# Side-chain choices for a minibinder against malate dehydrogenase

The surface of malate dehydrogenase covered by this binder is a helical face that mixes nonpolar and charged side chains, bordered by a largely polar loop. The binder, 69 residues long, lays three strands across this face and brings a helix alongside the loop.

Target sequence: MDNYETEVNAISTIERICLKFHAVARQLRARHSNRQTLEIEDEYDVQDLMHALLKINFDDIRPEEWTPSNSGGSARVDFLLKKEKIVIEIKKTRTSLKPSEIGAQLLVDIARYRQHPDCELLFCFIYDPEGIIGNPIGFERDLENSGSDLKVRTIVGPKG

Starting binder: ERRFVLVPVIGKNGEPLVIVVAMDIKGSPDDVELRAYIVPGKPEDQYDPEQRQKIIEKAEERIEEDDNQ

Predicted starting complex, target first:
């Protein structure tokens, strides 16, 4: 009972953060009296803001924890919520990167994180402020229904 | 109720900055407002109560301006 309620609360909290991300990013970018702003330009900017948003609700965030690679490449975990056993992966769309390439990258991540002892759920956030992903709901469902025994939740935001 | 989190970052010109996230819970646990602001600050400032409060106060000025339009 308590573990189920904690897991549902964590997932829904992450979902709310992802769905609110663009509004926060726009508010952070808005200039009043030429004060400093932060523009979300690349994936590392998304990671920085997401880290801050996650930290308000989660105590034990392990960014960039490296996992052993059996595939010959290094794997970096963008965020690990170790208590909740949730890995969060961040992508940002850009015009030079096709949605199919992002999907392929995430499918590789799904295969890798099946092996991670502290990952029971992979949460994928794709920040797509320019609307490059034409069918975001279909994209989300395709990744969640990848056929892996690892649970996957995917949010493309904003929805447009 | 309002909670704050401070996350240090490095600006484009190498300057030390802090992202301040404010979370307001308005009535129910599902009715939250999230806002973020960037202000000058060093990573160690979050561990000094006086410096942390100064950073929060700068963010609160922005919140008041936003709320008052």
């Amino acid at each position: 009972m308590d573990n189920y309620e904690t897991e549902v609360n964590a997932i829904s909290t992450i979902e709310r953060i992802c769905l609110k991300f663009h509004a926060v990013a726009r508010q952070l970018r808005a200039r009043h009296s030429n004060r400093q702003t932060l523009e979300i330009e690349d994936e590392y900017d998304v990671q920085d803001l997401m880290h801050a948003l996650l930290k308000i609700n989660f105590d034990d965030i392990r960014p960039e924890e490296w996992t052993p690679s059996n595939s010959g490449g290094s794997a970096r975990v963008d965020f690990l919520l170790k208590k909740e056993k949730i890995v969060i992966e961040i992508k940002k769309t850009r015009t030079s990167l096709k949605p199919s390439e992002i999907g392929a990258q995430l499918l590789v991540d799904i295969a890798r994180y099946r092996q991670h002892p502290d990952c029971e759920l992979l949460f994928c956030f794709i920040y797509d402020p320019e609307g490059i992903i034409g069918n975001p709901i279909g994209f989300e469902r395709d990744l969640e229904n990848s056929g892996s025994d690892l649970k996957v939740r995917t949010i493309v935001g904003p929805k447009g | 109720e309002r909670r704050f989190v401070l996350v240090p970052v490095i600006g484009k010109n190498g300057e030390p900055l802090v992202i301040v996230v404010a979370m307001d819970i308005k009535g129910s646990p599902d009715d939250v407002e999230l806002r973020a602001y960037i202000v000058p600050g060093k990573p160690e400032d979050q561990y000094d109560p006086e410096q942390r409060q100064k950073i929060i106060e700068k963010a609160e000025e922005r919140i008041e301006e936003d709320d008052n339009q």

The structures and binding effects described here may be plausible, but all are computed and none is measured. Each round tests a mutation on the incumbent, the best design so far, and the mutation is carried forward only if predicted binding improves.

1. Binder I38, in the third strand, rests against target L28, Q36 and T37. What does I38T do? Predicted binding is about the same, so the starting design remains the incumbent. Threonine keeps only the T37 packing but forms a hydrogen bond to the backbone of target L38, which may make up for the lost contact.

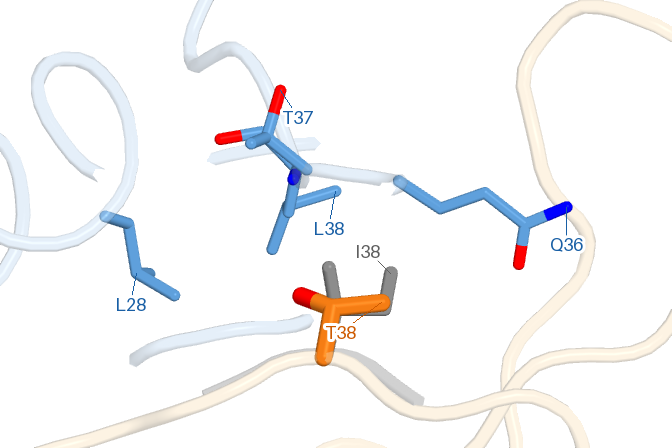
I38T beside target L28, Q36, T37 and L38, with the old side chain in gray, the new one in orange and target residues in blue. Dashes in these pictures mark polar contacts in a single prediction; the text goes by what most predictions agree on, which may be fewer bonds.

2. Binder L17, in the second strand, only grazes target Q36. Does L17Q make a difference? The variant is predicted to bind worse, and leucine stays. No reliable bound arrangement emerges, so there are no new contacts to explain the result. A nonpolar side chain here may help support the binder's own fold.

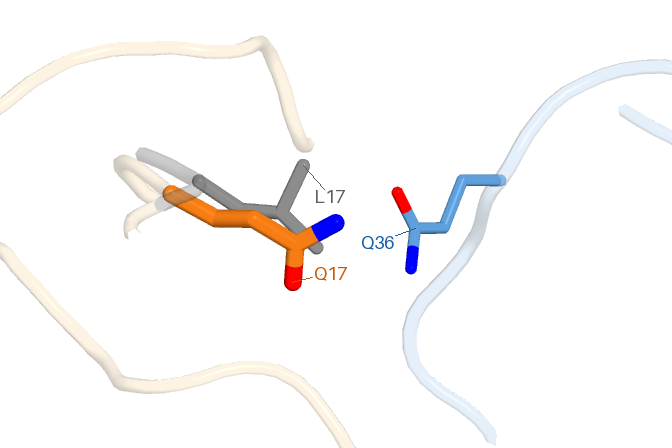
L17Q on the binder, next to target Q36.

3. Binder D30 sits in a loop and forms a salt bridge with target R16. What follows when D30R reverses its charge? Predicted binding is weaker, and the mutation is dropped. The complex cannot be modelled with confidence, though repulsion between the new arginine and target R16 is a reasonable guess.

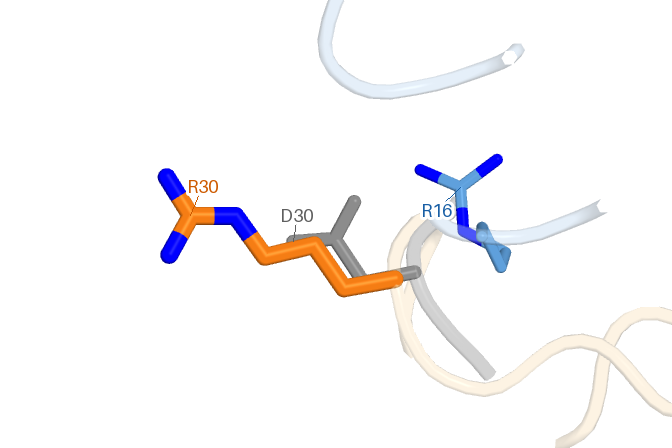
D30R on the binder, with target R16.

4. Binder M23, in the second strand, lies against target I56. How does M23L compare? It is predicted to bind more weakly, so methionine is retained. The binder's placement becomes uncertain, leaving the cause open. Both residues are nonpolar, but leucine's forked end may fit this spot less comfortably.

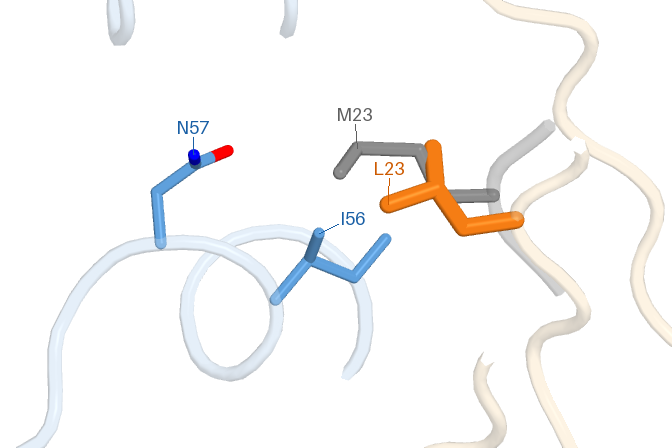
M23L on the binder, near target I56 and N57.

5. Binder P40, in the third strand, makes only marginal contact with target Q36. What is the effect of P40N? The design is predicted to bind worse, and the incumbent stands. There is no dependable model of the new contacts. Proline restricts its own backbone, so replacing it might loosen this part of the binder.

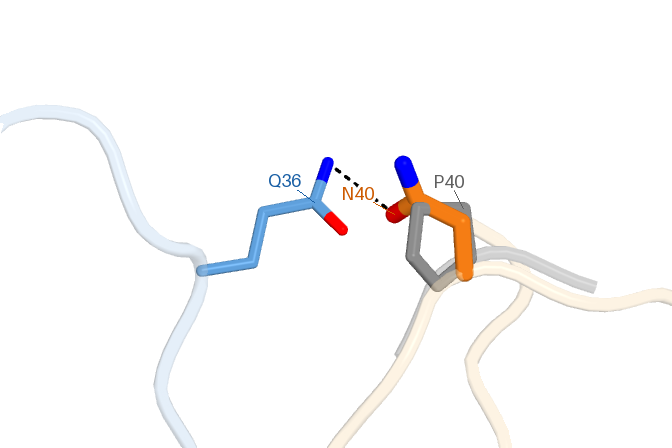
P40N on the binder, beside target Q36.

6. Binder R62, in the second helix, presses against target R35, bringing positive charges close together. How does R62Y fare? It is predicted to bind far more tightly and becomes the incumbent. Y62 still lies against target R35 and adds a hydrogen bond to it involving the backbone. Elsewhere, binder D66 gains a salt bridge with that arginine, and binder Y37 a hydrogen bond to target Q27. The likely explanation is that tyrosine removes the repulsion while offering a broad, neutral ring for the arginine to rest on.

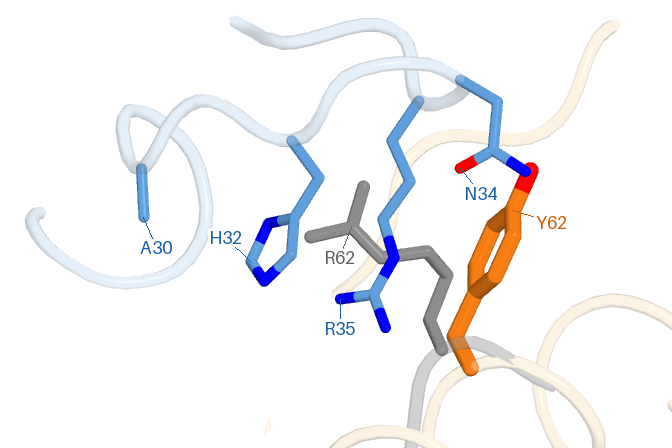
R62Y on the binder, with target A30, H32, N34 and R35.

7. Binder V5, in the first strand, touches target A52, K55 and I56. What happens with the much larger side chain of V5W? Predicted binding weakens, and valine stays. Tryptophan meets K55 and I56 but not A52. Binder V7 gains contacts and I19 changes partners, while binder R3 loses its packing against target I56 and binder D30 its salt bridge with target R16. Such scattered changes suggest that the bulky ring shifts the whole sheet.

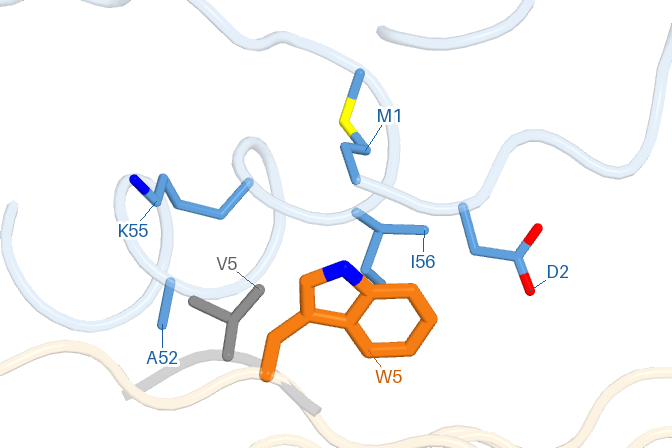
V5W on the binder, among target M1, D2, A52, K55 and I56.

8. Binder M23 still rests on target I56. Where does M23H leave the design? Predicted binding is essentially unchanged, so the incumbent keeps methionine. Histidine preserves the I56 contact, while binder I19 reaches target D48 and binder V21 reaches target I56. Since leucine fares worse, albeit on an earlier incumbent, shape may matter more here than nonpolar character alone.

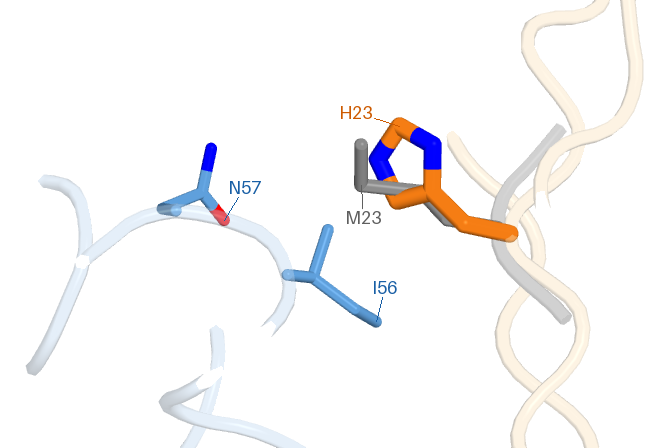
M23H on the binder, near target I56 and N57.

9. Binder L17 lies just within reach of target Q36. What comes of shortening it with L17V? The variant is predicted to bind about equally well and is not adopted. Valine likewise skims Q36, and binder I19 picks up target D48. Taken with L17Q, this suggests that being nonpolar matters more than exact size at this position.

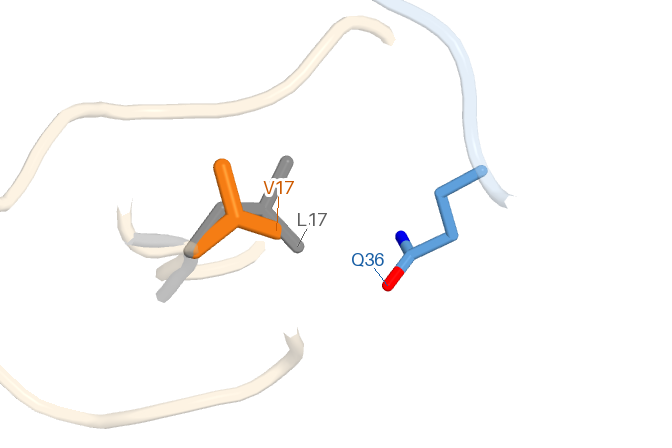
L17V on the binder, next to target Q36.

10. Binder D66, in the second helix, forms a salt bridge with target R35. What does the small, neutral replacement D66S bring? Predicted binding is far weaker, and aspartate is retained. Serine hardly reaches the arginine, and packing is lost between binder R3 and target I56 and between binder I19 and target L38. The charge pair probably helps fasten the helix to the target's loop.

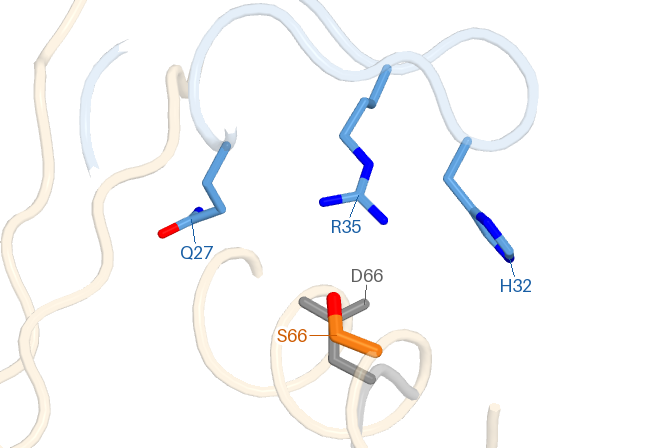
D66S on the binder, with target Q27, H32 and R35.

11. Binder Y37, in the third strand, makes a hydrogen bond to target Q27. How does the design respond to Y37I? It is predicted to bind worse, so tyrosine stays. Isoleucine only brushes target Q27 and L28. Its shorter side chain cannot form hydrogen bonds, and the loss of either reach or polarity could account for the result.

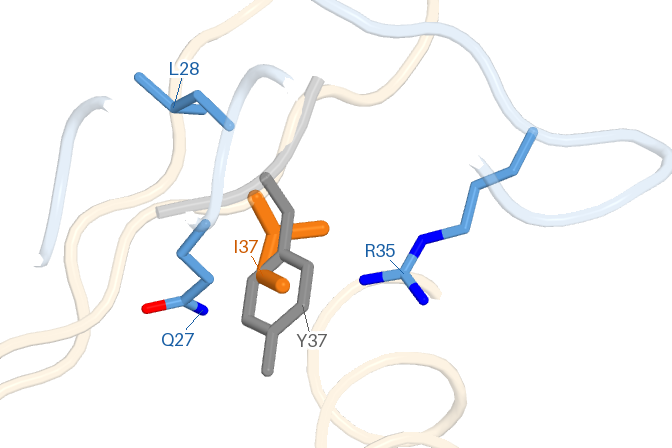
Y37I on the binder, beside target Q27, L28 and R35.

12. Binder V9, in the first strand, sits against target D48. Does the extra carbon of V9I matter? The variant is predicted to bind better and takes over as incumbent. Isoleucine touches target L38 as well as D48, while binder I19 trades L38 for target D48 and A52. Fuller packing seems to outweigh the loss of the hydrogen bond between binder Y37 and target Q27, which suggests that this bond is not all the tyrosine provides.

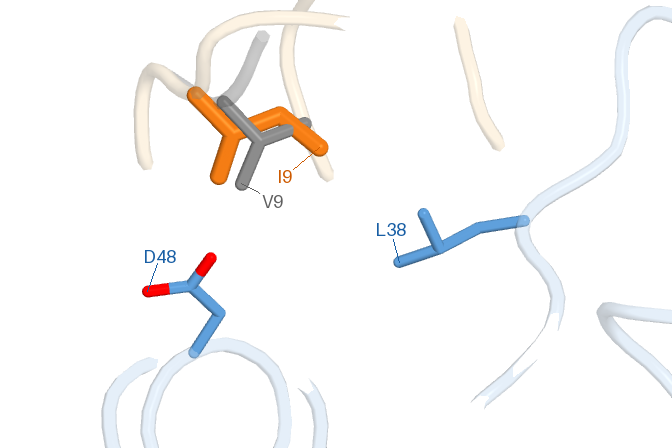
V9I on the binder, with target L38 and D48.

13. The binder has its own R35, in the third strand, which leans on target Q27. What does R35K change? Predicted binding stays about level, and arginine remains. Lysine holds the same contact. Binder V21 gains packing against target I56 as binder R3 loses it, and binder Y37 comes away from target Q27. Either long, positive side chain appears to serve.

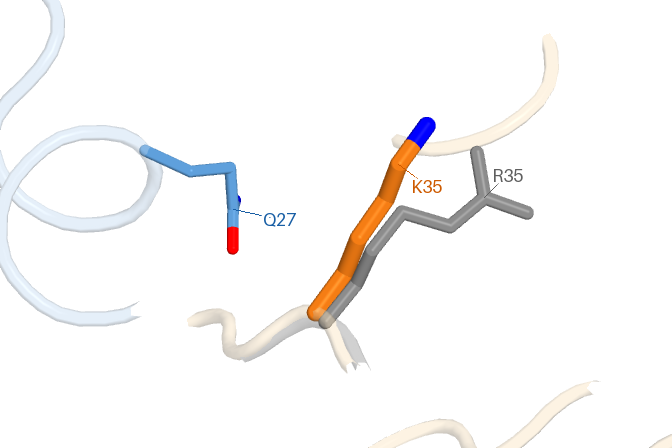
R35K on the binder, next to target Q27.

14. Binder Y62 lies against target R35 and shares a backbone hydrogen bond with it. What if Y62E puts a negative charge there? The design is predicted to bind far more weakly, and tyrosine is kept. Glutamate still touches target R35 and forms salt bridges with it and with target R31, but the hydrogen bond disappears, as does the bridge from binder D66. The new acid may compete with D66, and exposed charge pairs may be poor compensation for the ring.

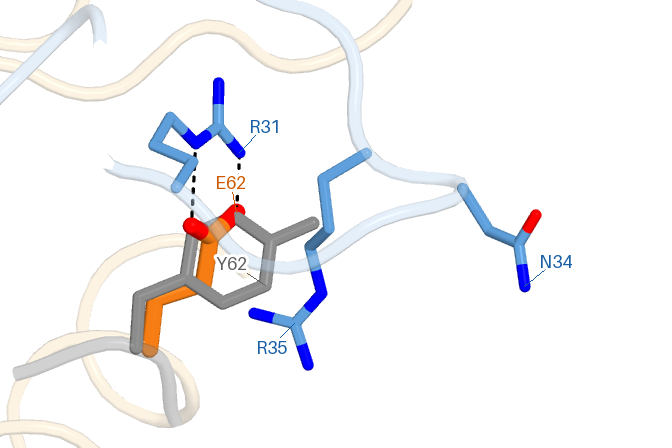
Y62E on the binder, near target R31, N34 and R35.

15. Binder I38 now nestles among target L28, Q36, T37 and L38. How does I38Q turn out? Predicted binding is much weaker, so isoleucine stays. Glutamine exchanges that packing for a hydrogen bond to Q36, and binder R3 loses a hydrogen bond to the backbone of target I56. Threonine, tolerated in the starting design, branches close to the backbone just as isoleucine does, so the site probably prefers that compact shape to a long polar chain.

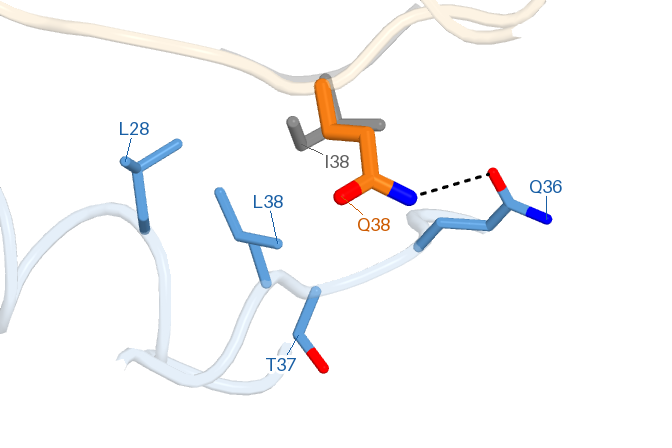
I38Q on the binder, among target L28, Q36, T37 and L38.

16. Binder V7, in the first strand, contacts target A52. What is the result of V7L? This variant is predicted to bind more tightly and becomes the incumbent. Leucine spans target D48, H51 and A52. Binder L6 also gains a backbone hydrogen bond with target K55, and binder V21 meets target I56. The target's small alanine likely leaves room for a longer side chain to settle along the helix.

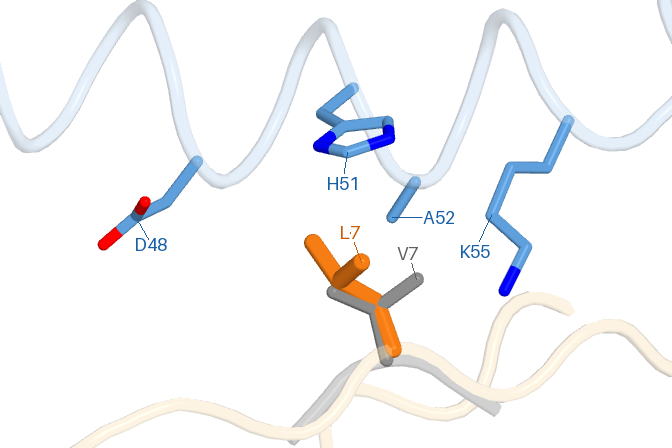
V7L on the binder, with target D48, H51, A52 and K55.

17. Binder A36, in the third strand, touches target L28 and makes a backbone hydrogen bond with target Q27. What does enlarging it with A36I do? The design is predicted to bind far worse, and alanine is retained. Isoleucine contacts target V24 and L28, but the hydrogen bond is gone. Although binder L17 gains target Q36, binder K12 loses its salt bridge with target E41, and binder I19 leaves target D48 and L49. The added bulk probably props the sheet away from the surface.

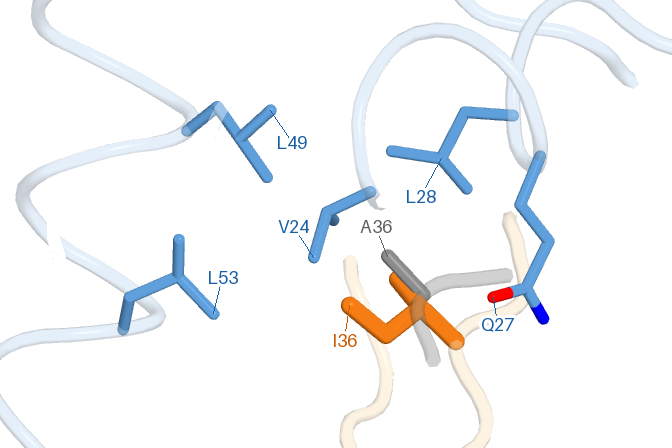
A36I on the binder, among target V24, Q27, L28, L49 and L53.

18. Binder E15, in the second strand, has only a glancing contact with target Q36. What happens when E15Q removes its charge? There is no appreciable change in predicted binding, and the incumbent stands. Glutamine touches Q36 just as lightly, so the charge seems to contribute little to the interface.

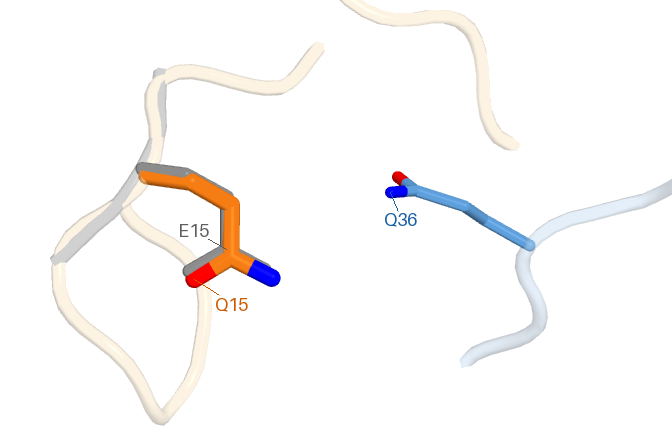
E15Q on the binder, beside target Q36.

19. Binder I9 rests against the negatively charged target D48. How does I9R compare? It is predicted to bind more weakly, so isoleucine stays. Arginine keeps the contact and adds a salt bridge with D48, and binder R3, V32 and L34 gain packing elsewhere. However, binder L6 loses its backbone hydrogen bond with target K55, and binder I19 parts from target D48 and L49. Accommodating the long, charged chain apparently costs more than the bridge returns.

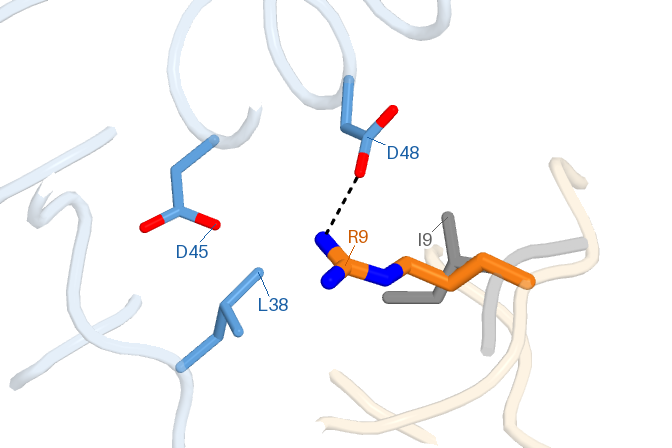
I9R on the binder, with target L38, D45 and D48.

The best design of the series carries R62Y, V9I and V7L. It is predicted to bind far better than the starting design, and its interface is modelled with confidence.

Final binder: ERRFVLLPIIGKNGEPLVIVVAMDIKGSPDDVELRAYIVPGKPEDQYDPEQRQKIIEKAEEYIEEDDNQ

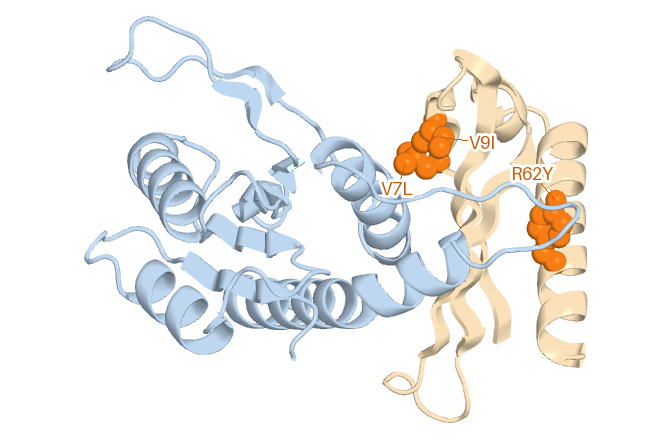
The whole final complex, with the target in pale blue, the binder in pale orange and the side chains that differ from the start as orange spheres.

On the target helix that runs through D48, H51, A52 and I56, the predictions favor medium-sized nonpolar side chains. Binder L7 and I9 each improve on valine, alongside the packing supplied by binder V5, I19, V21 and M23. Fit appears to count for more than bulk or charge: tryptophan at binder position 5, arginine at 9 and leucine at 23 are all disfavored, although histidine at 23 is tolerated.

Around target Q27, L28 and the adjoining loop, they favor a closely seated third strand. That means a small alanine at binder position 36, where the backbone bonds to the target, tyrosine over isoleucine at 37, and a compact, branched residue at 38. Bulk at 36 and a long polar chain at 38 carry large predicted penalties.

At target R35, they favor tyrosine at binder position 62 and aspartate at 66, with binder E65 also forming a salt bridge. Neither charge tried at 62 comes close to the neutral ring. Toward the edges, the binder does best to keep D30, P40 and a nonpolar residue at 17, while positions 15 and 35 accept conservative changes. Throughout, the predictions favor side chains that add snug contact, and weigh against a new salt bridge or hydrogen bond that disrupts the interactions around it.